The starting design was a nanobody modelled against a GNAT-family N-acetyltransferase from Bacteria; enzymes of this family transfer an acetyl group from acetyl-coenzyme A to an amine. The target sequence, which may be one domain of the full protein, was MEEDVVRRVFGGQVCLVVRMMPDERRIALEEAVALWRRSVKATHAFLTEEDIDSLVPSVMAGWLGVPELWSVRDAAGTMQAFMGIGGEMLEMLFVDPGWRGRGIGRALVELATGCRGVVRVDVNEQNPQAAGFYERMGFCVTGRSETDGEGRPFPLLHMVWCPGRFGAG

The nanobody sequence was EVQLVESGGGLVQAGGSLRLSCVASGITLRNQILAWYRQPPGNERDWVATIYEDITLYADSVKGRFTVSRDNAKNTLYLQMNSLEPEDTATYYCWDATNNIWGQGTLVTVSS

The predicted pose of the binder on its target:
Amino acid sequence: MEEDVVRRVFGGQVCLVVRMMPDERRIALEEAVALWRRSVKATHAFLTEEDIDSLVPSVMAGWLGVPELWSVRDAAGTMQAFMGIGGEMLEMLFVDPGWRGRGIGRALVELATGCRGVVRVDVNEQNPQAAGFYERMGFCVTGRSETDGEGRPFPLLHMVWCPGRFGAG
Amino acid sequence: EVQLVESGGGLVQAGGSLRLSCVASGITLRNQILAWYRQPPGNERDWVATIYEDITLYADSVKGRFTVSRDNAKNTLYLQMNSLEPEDTATYYCWDATNNIWGQGTLVTVSS
């Protein structure tokens, strides 16, 4: 079942999972950047404020330009997560730190792999929690690069969705 | 050919002002996500300011002193820098994040 708006329950609240239209992306841009900033600060404690600030234009470009974008809004209408998809690649996934552990990330990835044709994701090697999350969702590491997409010395793990590799080794 | 060319850098006394320009050719700057970065000598490139439509964002270190603006008719991005400090010494770059195109940079030196 594929709809542009789906009601789901996370943490005891009815939330809206929404496929974002271009005009909606422009309206919500500042909120999305603020959410991204909170998420990155919580998961990348080693990055300085200047490091994070330097990524803001890239995040804005991704938010506005990614082919397919989904958001999750809580009962008060506040955005608590978003996911960007480019063809078969999961390009972005960010969840508010206060909303972690409520199944939002899992639901978005299941939507991505089950309904939207996503089969690949890249994760920073220095973020093993994210790599562990994607492994639990059925992704397997298939490769590695020494640098990120901007040439920085932040290695990436390349992962492919491989559900059903249980016991096959 | 697509290019971004910065100009307006130079030597300025602390407390002074400069206006940097970034002229685009081969693309239009209208509706692009545009940013200024700076690279202090021997350091990494730091974000300074972003402009998209009527939205502007500034690094905390420059808020209240720097103003980013765009003139669509001249296809030019500007950075007005006031109350300059020696710590603002850097090569300043403009970036079209939408098209992922960087300028070549213009050096600003702020003397005490």

Residues in both chains are numbered sequentially as shown. The structures, and every gain, loss or absence of change reported here, are computational estimates, not measurements.

The nanobody sat on a largely nonpolar helical surface of the target. From CDR1, Ile33 packed against target Pro57, Met60, Ala61 and Leu64, and Ala35 lay against Pro57. In CDR2, Thr50 and Leu57 both contacted target Met60, while Tyr52 reached Leu29 and Leu64. Trp95 and Ala97 of CDR3 met Pro57. The framework contributed as well: the Tyr37 side chain hydrogen-bonded to the backbone of target Ser54 and packed on Ser54 and Pro57, and Trp47 covered Asp53, Ser54 and Pro57. One feature looked unfavorable, since binder Asp46 lay close to target Glu50, which carries the same charge. This design served as the first template.

The first design combined two CDR1 substitutions, Ile33 to Trp and Ala35 to Trp. In the template, Ile33 touched Pro57, Met60, Ala61 and Leu64 of the target, and Ala35 touched Pro57. Predicted affinity decreased sharply, and the template was kept. The model did not place the variant reliably, so no new contacts could be read. Two large indole rings may have been too bulky for a surface previously met by an isoleucine and an alanine, though the pair does not show which one mattered.

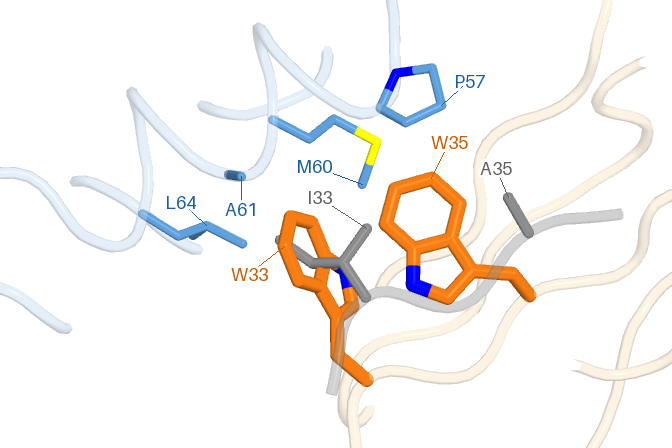
Close-up of Ile33 to Trp and Ala35 to Trp, with the old side chains in gray, the new ones in orange and target residues Pro57, Met60, Ala61 and Leu64 in blue. Only one of the repeated predictions is pictured each time, with dashes for its possible hydrogen bonds; the text goes by what most predictions agree on, which may be fewer bonds.

Three CDR2 substitutions were then made together: Thr50 to Met, Tyr52 to Phe and Leu57 to Val. Thr50 and Leu57 had each packed on target Met60, and Tyr52 on Leu29 and Leu64. This design came out far behind in the prediction, leaving the template unchanged. Its binding position was too uncertain to interpret. Extra length at position 50 may have crowded Met60, but the three changes cannot be separated.

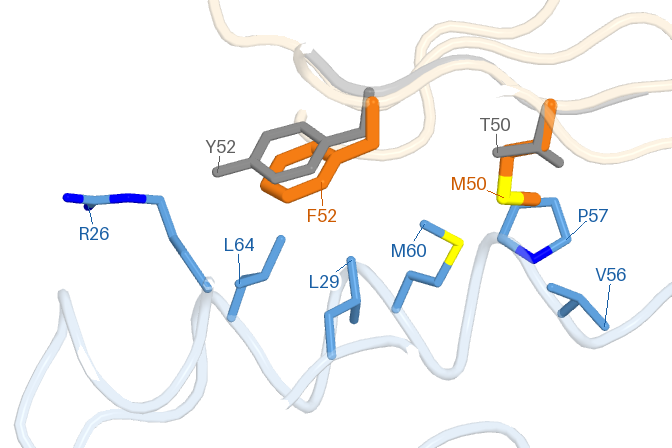
Close-up of Thr50 to Met and Tyr52 to Phe, laid onto the earlier design's pose, near target residues Arg26, Leu29, Val56, Pro57, Met60 and Leu64.

The next design paired Ile33 to Trp with Ala59 to Leu. Ile33 made the same four contacts as before, whereas Ala59, in CDR2, had no steady contact with the target. Predicted binding was much weaker, and neither substitution was retained. Again the modelled placement was unreliable. The bulk of Trp33 is a plausible cause, although Leu59 was also larger than the residue it replaced.

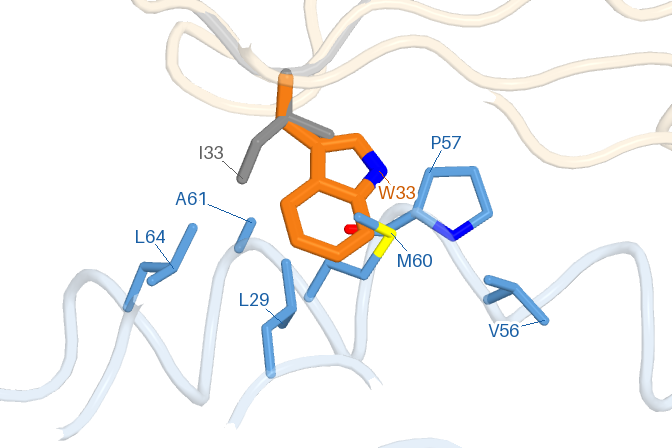
Close-up of Ile33 to Trp, laid onto the earlier design's pose, near target residues Leu29, Val56, Pro57, Met60, Ala61 and Leu64.

Attention moved to CDR3 with a single substitution, Trp95 to Val. Trp95 had packed against target Pro57. The design was predicted to bind more strongly, by a clear margin, and became the new template, carrying Val95 forward. Val95 made no steady contact with the target, and Trp47 no longer packed on Ser54. The contacts therefore do not explain the gain; they show only that the tryptophan's packing on Pro57 was dispensable in the prediction.

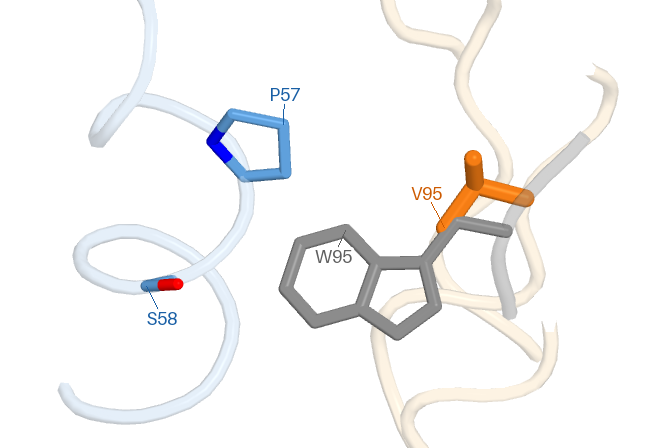
Close-up of Trp95 to Val near target residues Pro57 and Ser58.

In CDR1, Gln32 was replaced by Asn. The glutamine had no steady contact with the target. Predicted affinity was essentially unchanged, and the template stayed as it was. Asn32 did not touch the target either, which fits the neutral result: one amide side chain had replaced another slightly longer one, away from the modelled contacts.

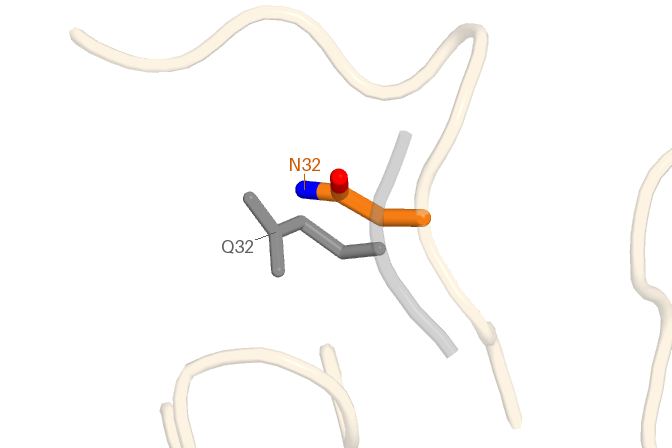
Close-up of Gln32 to Asn, with no target residue close enough to be drawn.

A further CDR2 design carried Thr50 to Ser, Tyr52 to Leu and Glu53 to Ala. In the template, Thr50 packed on target Met60, Tyr52 on Leu64, and Glu53 formed a salt bridge with Arg26. The combination was predicted to diminish binding severely and was not adopted. No dependable new contacts emerged. Alanine cannot pair with the charge of Arg26, so loss of the salt bridge may have contributed, alongside loss of the aromatic ring at position 52.

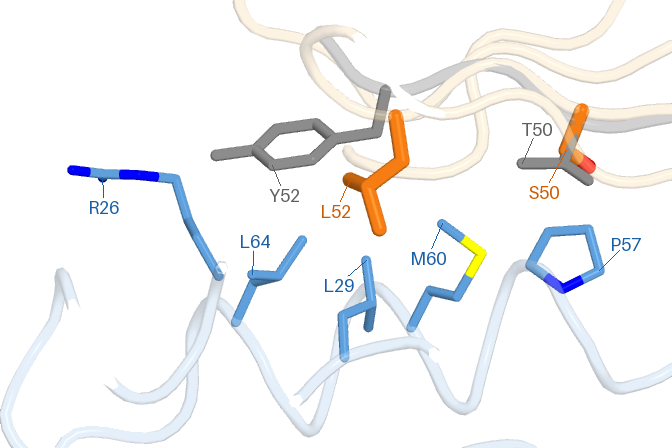
Close-up of Thr50 to Ser and Tyr52 to Leu, laid onto the earlier design's pose, near target residues Arg26, Leu29, Pro57, Met60 and Leu64.

Position 50 was next changed alone, from Thr to Phe. The threonine's contact was with target Met60. The design fell far behind the template in the prediction and was set aside. The model gave no trustworthy placement for Phe50. Because nothing else had changed, the loss can be assigned to this substitution, and the much larger side chain probably did not fit where threonine had.

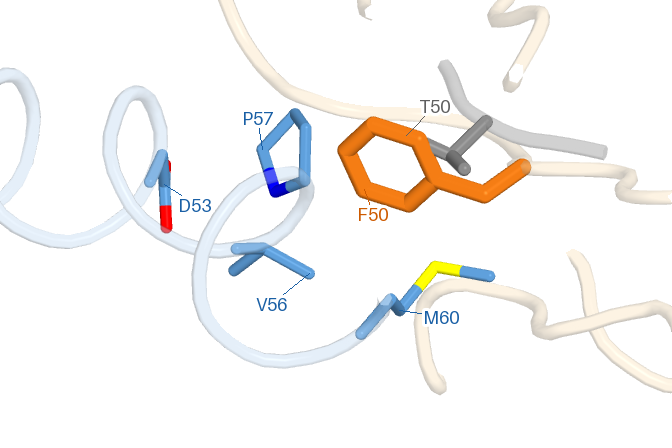
Close-up of Thr50 to Phe near target residues Asp53, Val56, Pro57 and Met60.

Two aliphatic exchanges followed in CDR2: Ile55 to Leu and Leu57 to Val. Ile55 had packed on target Leu29 and Glu30, and Leu57 on Met60. Predicted binding was again much weaker, so both original residues stayed. The variant's pose could not be relied upon. Both replacements kept a nonpolar character, and the known contacts offer no clear reason for so large a loss.

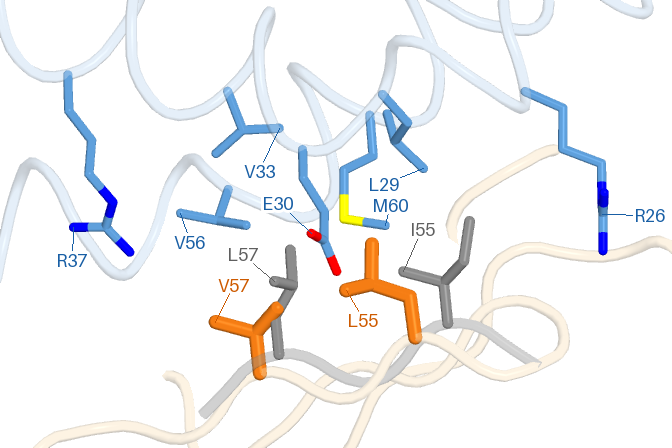
Close-up of Ile55 to Leu and Leu57 to Val near target residues Arg26, Leu29, Glu30, Val33, Arg37, Val56 and Met60.

The following design introduced two basic residues, through Thr50 to Lys and Tyr52 to Arg. The residues they replaced packed on target Met60 and Leu64, respectively. The pair was expected to hurt binding greatly, and the template was retained. No secure contacts could be assigned to either new side chain. Positive charges set against nonpolar Met60 and Leu64 are a likely source of the loss, with no way to divide it between them.

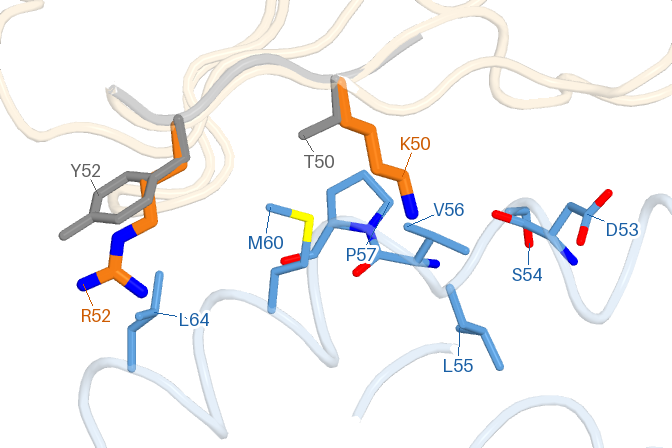
Close-up of Thr50 to Lys and Tyr52 to Arg, laid onto the earlier design's pose, near target residues Asp53, Ser54, Leu55, Val56, Pro57, Met60 and Leu64.

Tyr52 to Thr was then combined with Glu53 to Lys. Tyr52 touched target Leu64, and Glu53 held its salt bridge with Arg26. A large decrease in predicted affinity resulted, and neither substitution was kept. The modelled arrangement was not dependable. Lys53 would have placed a positive charge where a negative one had paired with Arg26, a probable penalty, but the smaller, nonaromatic Thr52 may have added to it.

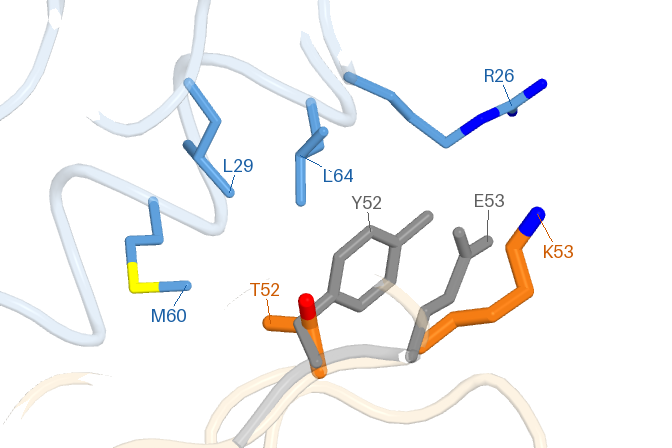
Close-up of Tyr52 to Thr and Glu53 to Lys, laid onto the earlier design's pose, near target residues Arg26, Leu29, Met60 and Leu64.

Another triple design joined Thr50 to Ala and Tyr52 to Phe in CDR2 with Thr98 to Asn in CDR3. Thr50 had packed on target Met60 and Tyr52 on Leu64, while Thr98 had no steady contact. This design came out far ahead in the prediction. It became the template, with Ala50, Phe52 and Asn98 all carried forward. Ala50 still met Met60, Phe52 now packed on Arg26, Leu29 and Leu64, and Asn98 made only a marginal contact with Ala61. The broader nonpolar packing of Phe52 may have helped, but the three substitutions were not tested separately.

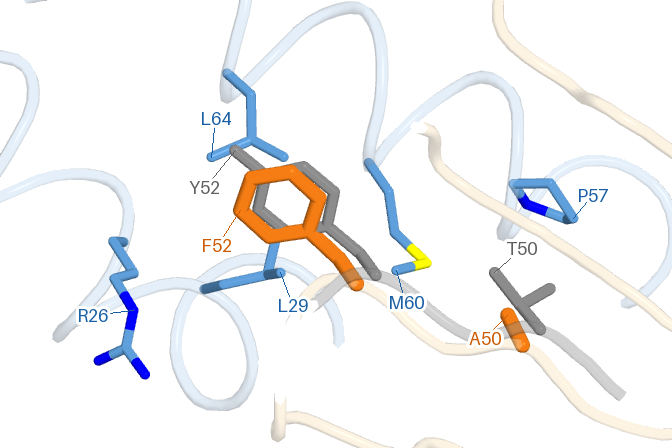
Close-up of Thr50 to Ala and Tyr52 to Phe near target residues Arg26, Leu29, Pro57, Met60 and Leu64.

Phe52 to Tyr was next tried together with Ala97 to Leu. Phe52 packed on target Arg26, Leu29 and Leu64, and Ala97 on Pro57. The prediction put this design far behind, and the template was unchanged. Tyr52 kept all three of those contacts, yet Leu97 had only a slight contact with Pro57. Elsewhere, Ile33 and Ala35 lost their packing on Pro57, and Tyr37 lost its hydrogen bond to the Ser54 backbone. Ala59 gained packing on target Asp53, and the backbone of binder Asp60 hydrogen-bonded to Asp53, but the Asp60 side chain also came near the like-charged Glu49. The larger Leu97 may have disturbed the packing around Pro57, though its effect was not isolated.

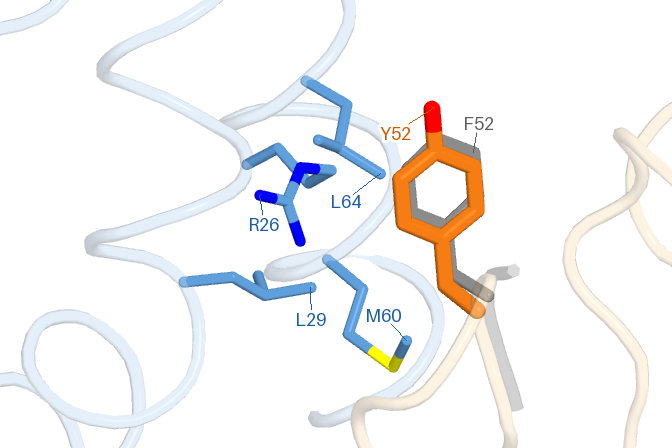
Close-up of Phe52 to Tyr near target residues Arg26, Leu29, Met60 and Leu64.

Two nonpolar exchanges, Ile33 to Val and Leu57 to Met, made up the next design. Ile33 packed on target Pro57, Met60, Ala61 and Leu64, and Leu57 on Glu30, Val33 and Met60. Predicted binding was stronger, a clear gain, and the new template carried both Val33 and Met57. Val33 of the binder gave up Leu64 but kept its other three contacts, while Met57 kept its earlier contacts and added Leu29. The longer, nonpolar methionine may have compensated for the smaller valine, although the two were not judged apart.

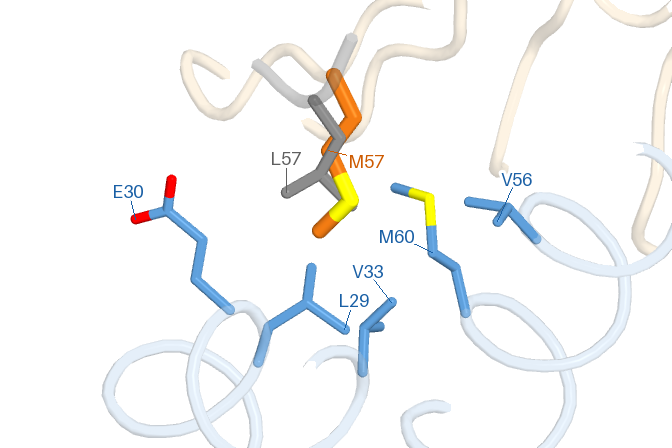
Close-up of Leu57 to Met near target residues Leu29, Glu30, Val33, Val56 and Met60.

Binder Val33 was then changed alone to Tyr. The valine had touched target Pro57, Met60 and Ala61. Predicted affinity decreased greatly, and Val33 was retained. Tyr33 could not be placed with confidence. With no accompanying change, the loss belongs to this substitution; the larger, more polar side chain was probably poorly suited to these mostly nonpolar neighbors.

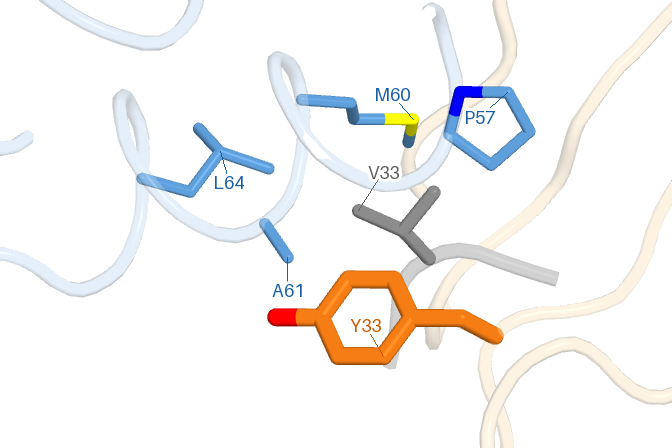
Close-up of binder Val33 to Tyr near target residues Pro57, Met60, Ala61 and Leu64.

The same position was changed to Leu in a design that also carried Ile55 to Phe. Binder Val33 had its three contacts with Pro57, Met60 and Ala61, and Ile55 packed on target Arg26, Leu29 and Glu30. The design was predicted to bind far less well, so the template stood. The model offered no reliable view of the altered interface. Added bulk, particularly the ring of Phe55, may have been hard to accommodate, but the two effects remain entangled.

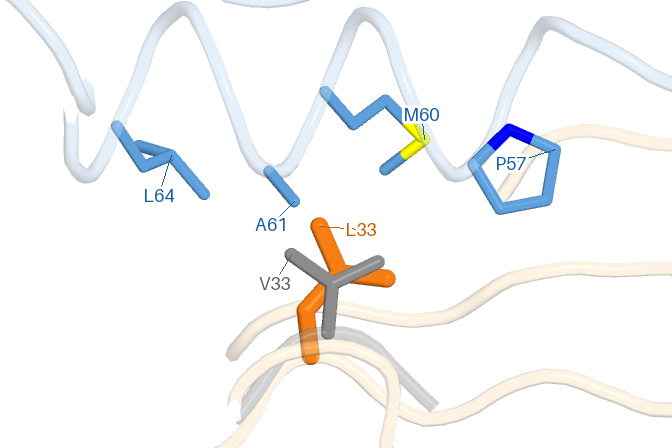
Close-up of binder Val33 to Leu near target residues Pro57, Met60, Ala61 and Leu64.

Glu53 to Pro and Thr56 to Ile were then introduced together. Glu53 packed on target Arg26 and formed a salt bridge with it; Thr56 had only a marginal contact with Glu30. A large loss of predicted affinity followed, and neither substitution was adopted. Pro53 had no steady contact with the target, and Ile56 touched Glu30 as lightly as threonine had. Phe52 lost Leu29 and Ile55 lost Arg26, while Ala50 gained packing on Pro57. Loss of the charge pairing with Arg26 is the most direct explanation, though the pair was not separated.

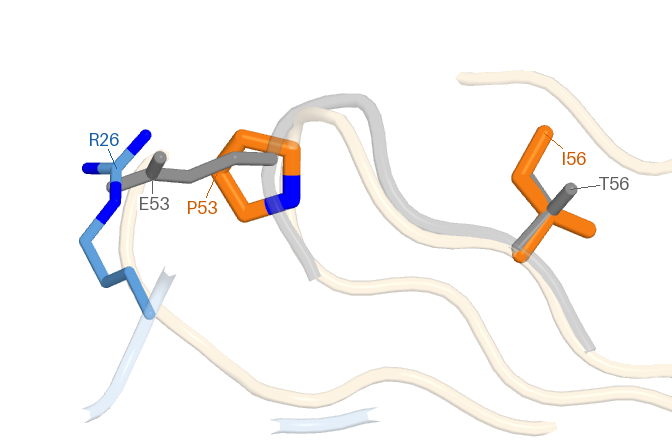
Close-up of Glu53 to Pro and Thr56 to Ile near target residue Arg26.

The best design overall was therefore the template carrying Val33, Ala50, Phe52, Met57, Val95 and Asn98. It was predicted to bind far more strongly than the starting design, through an interface modelled with confidence. Its sequence was EVQLVESGGGLVQAGGSLRLSCVASGITLRNQVLAWYRQPPGNERDWVAAIFEDITMYADSVKGRFTVSRDNAKNTLYLQMNSLEPEDTATYYCVDANNNIWGQGTLVTVSS

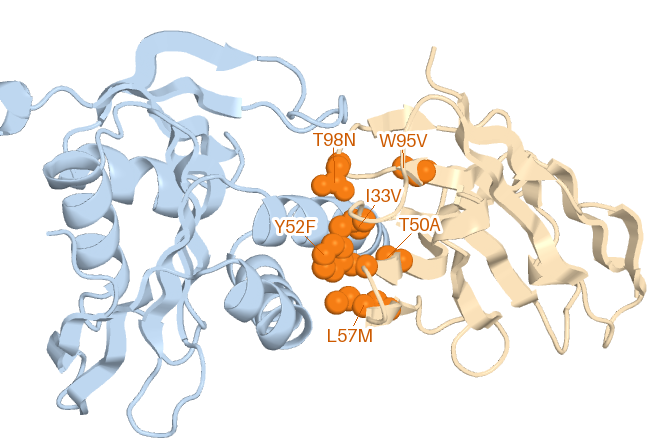
The whole final complex, with the target in pale blue, the binder in pale orange and the side chains that differ from the starting design shown as orange spheres.

For this target, the predictions favored a compact nonpolar interface with one well-placed negative charge. Position 33 suited a modest aliphatic residue: Val and Ile both served, Tyr failed alone, and Trp failed in two combinations. Position 50, beside target Met60, favored a small residue. Phe failed there alone, and Met and Lys failed in company; Ser also appeared in a losing design, but with changes at 52 and 53 that leave its own effect unknown. Position 52 appeared to want an aromatic ring over Leu29 and Leu64. Phe was present in the best design, whereas Leu, Arg and Thr appeared only in combinations that lost.

Glu53 was worth keeping for its salt bridge with target Arg26, since every design that replaced it, with Ala, Lys or Pro, fell far behind, always alongside another change. Ile55 and Met57 supplied nonpolar packing around Leu29 and Glu30. Leu or Phe at 55 and Val at 57 were not supported, though none was tested alone. Near Pro57, Ala35 and Ala97 were best left small, with the same caution about combined changes, while Tyr37 and Trp47 kept contacts there and were never varied. Val was favored over Trp at position 95 for reasons the contacts do not reveal, and Gln32 to Asn made no difference. On these predictions, the things to avoid were large aromatics at 33 or 50, positive charge facing Met60, Leu64 or Arg26, and loss of the acidic residue at 53.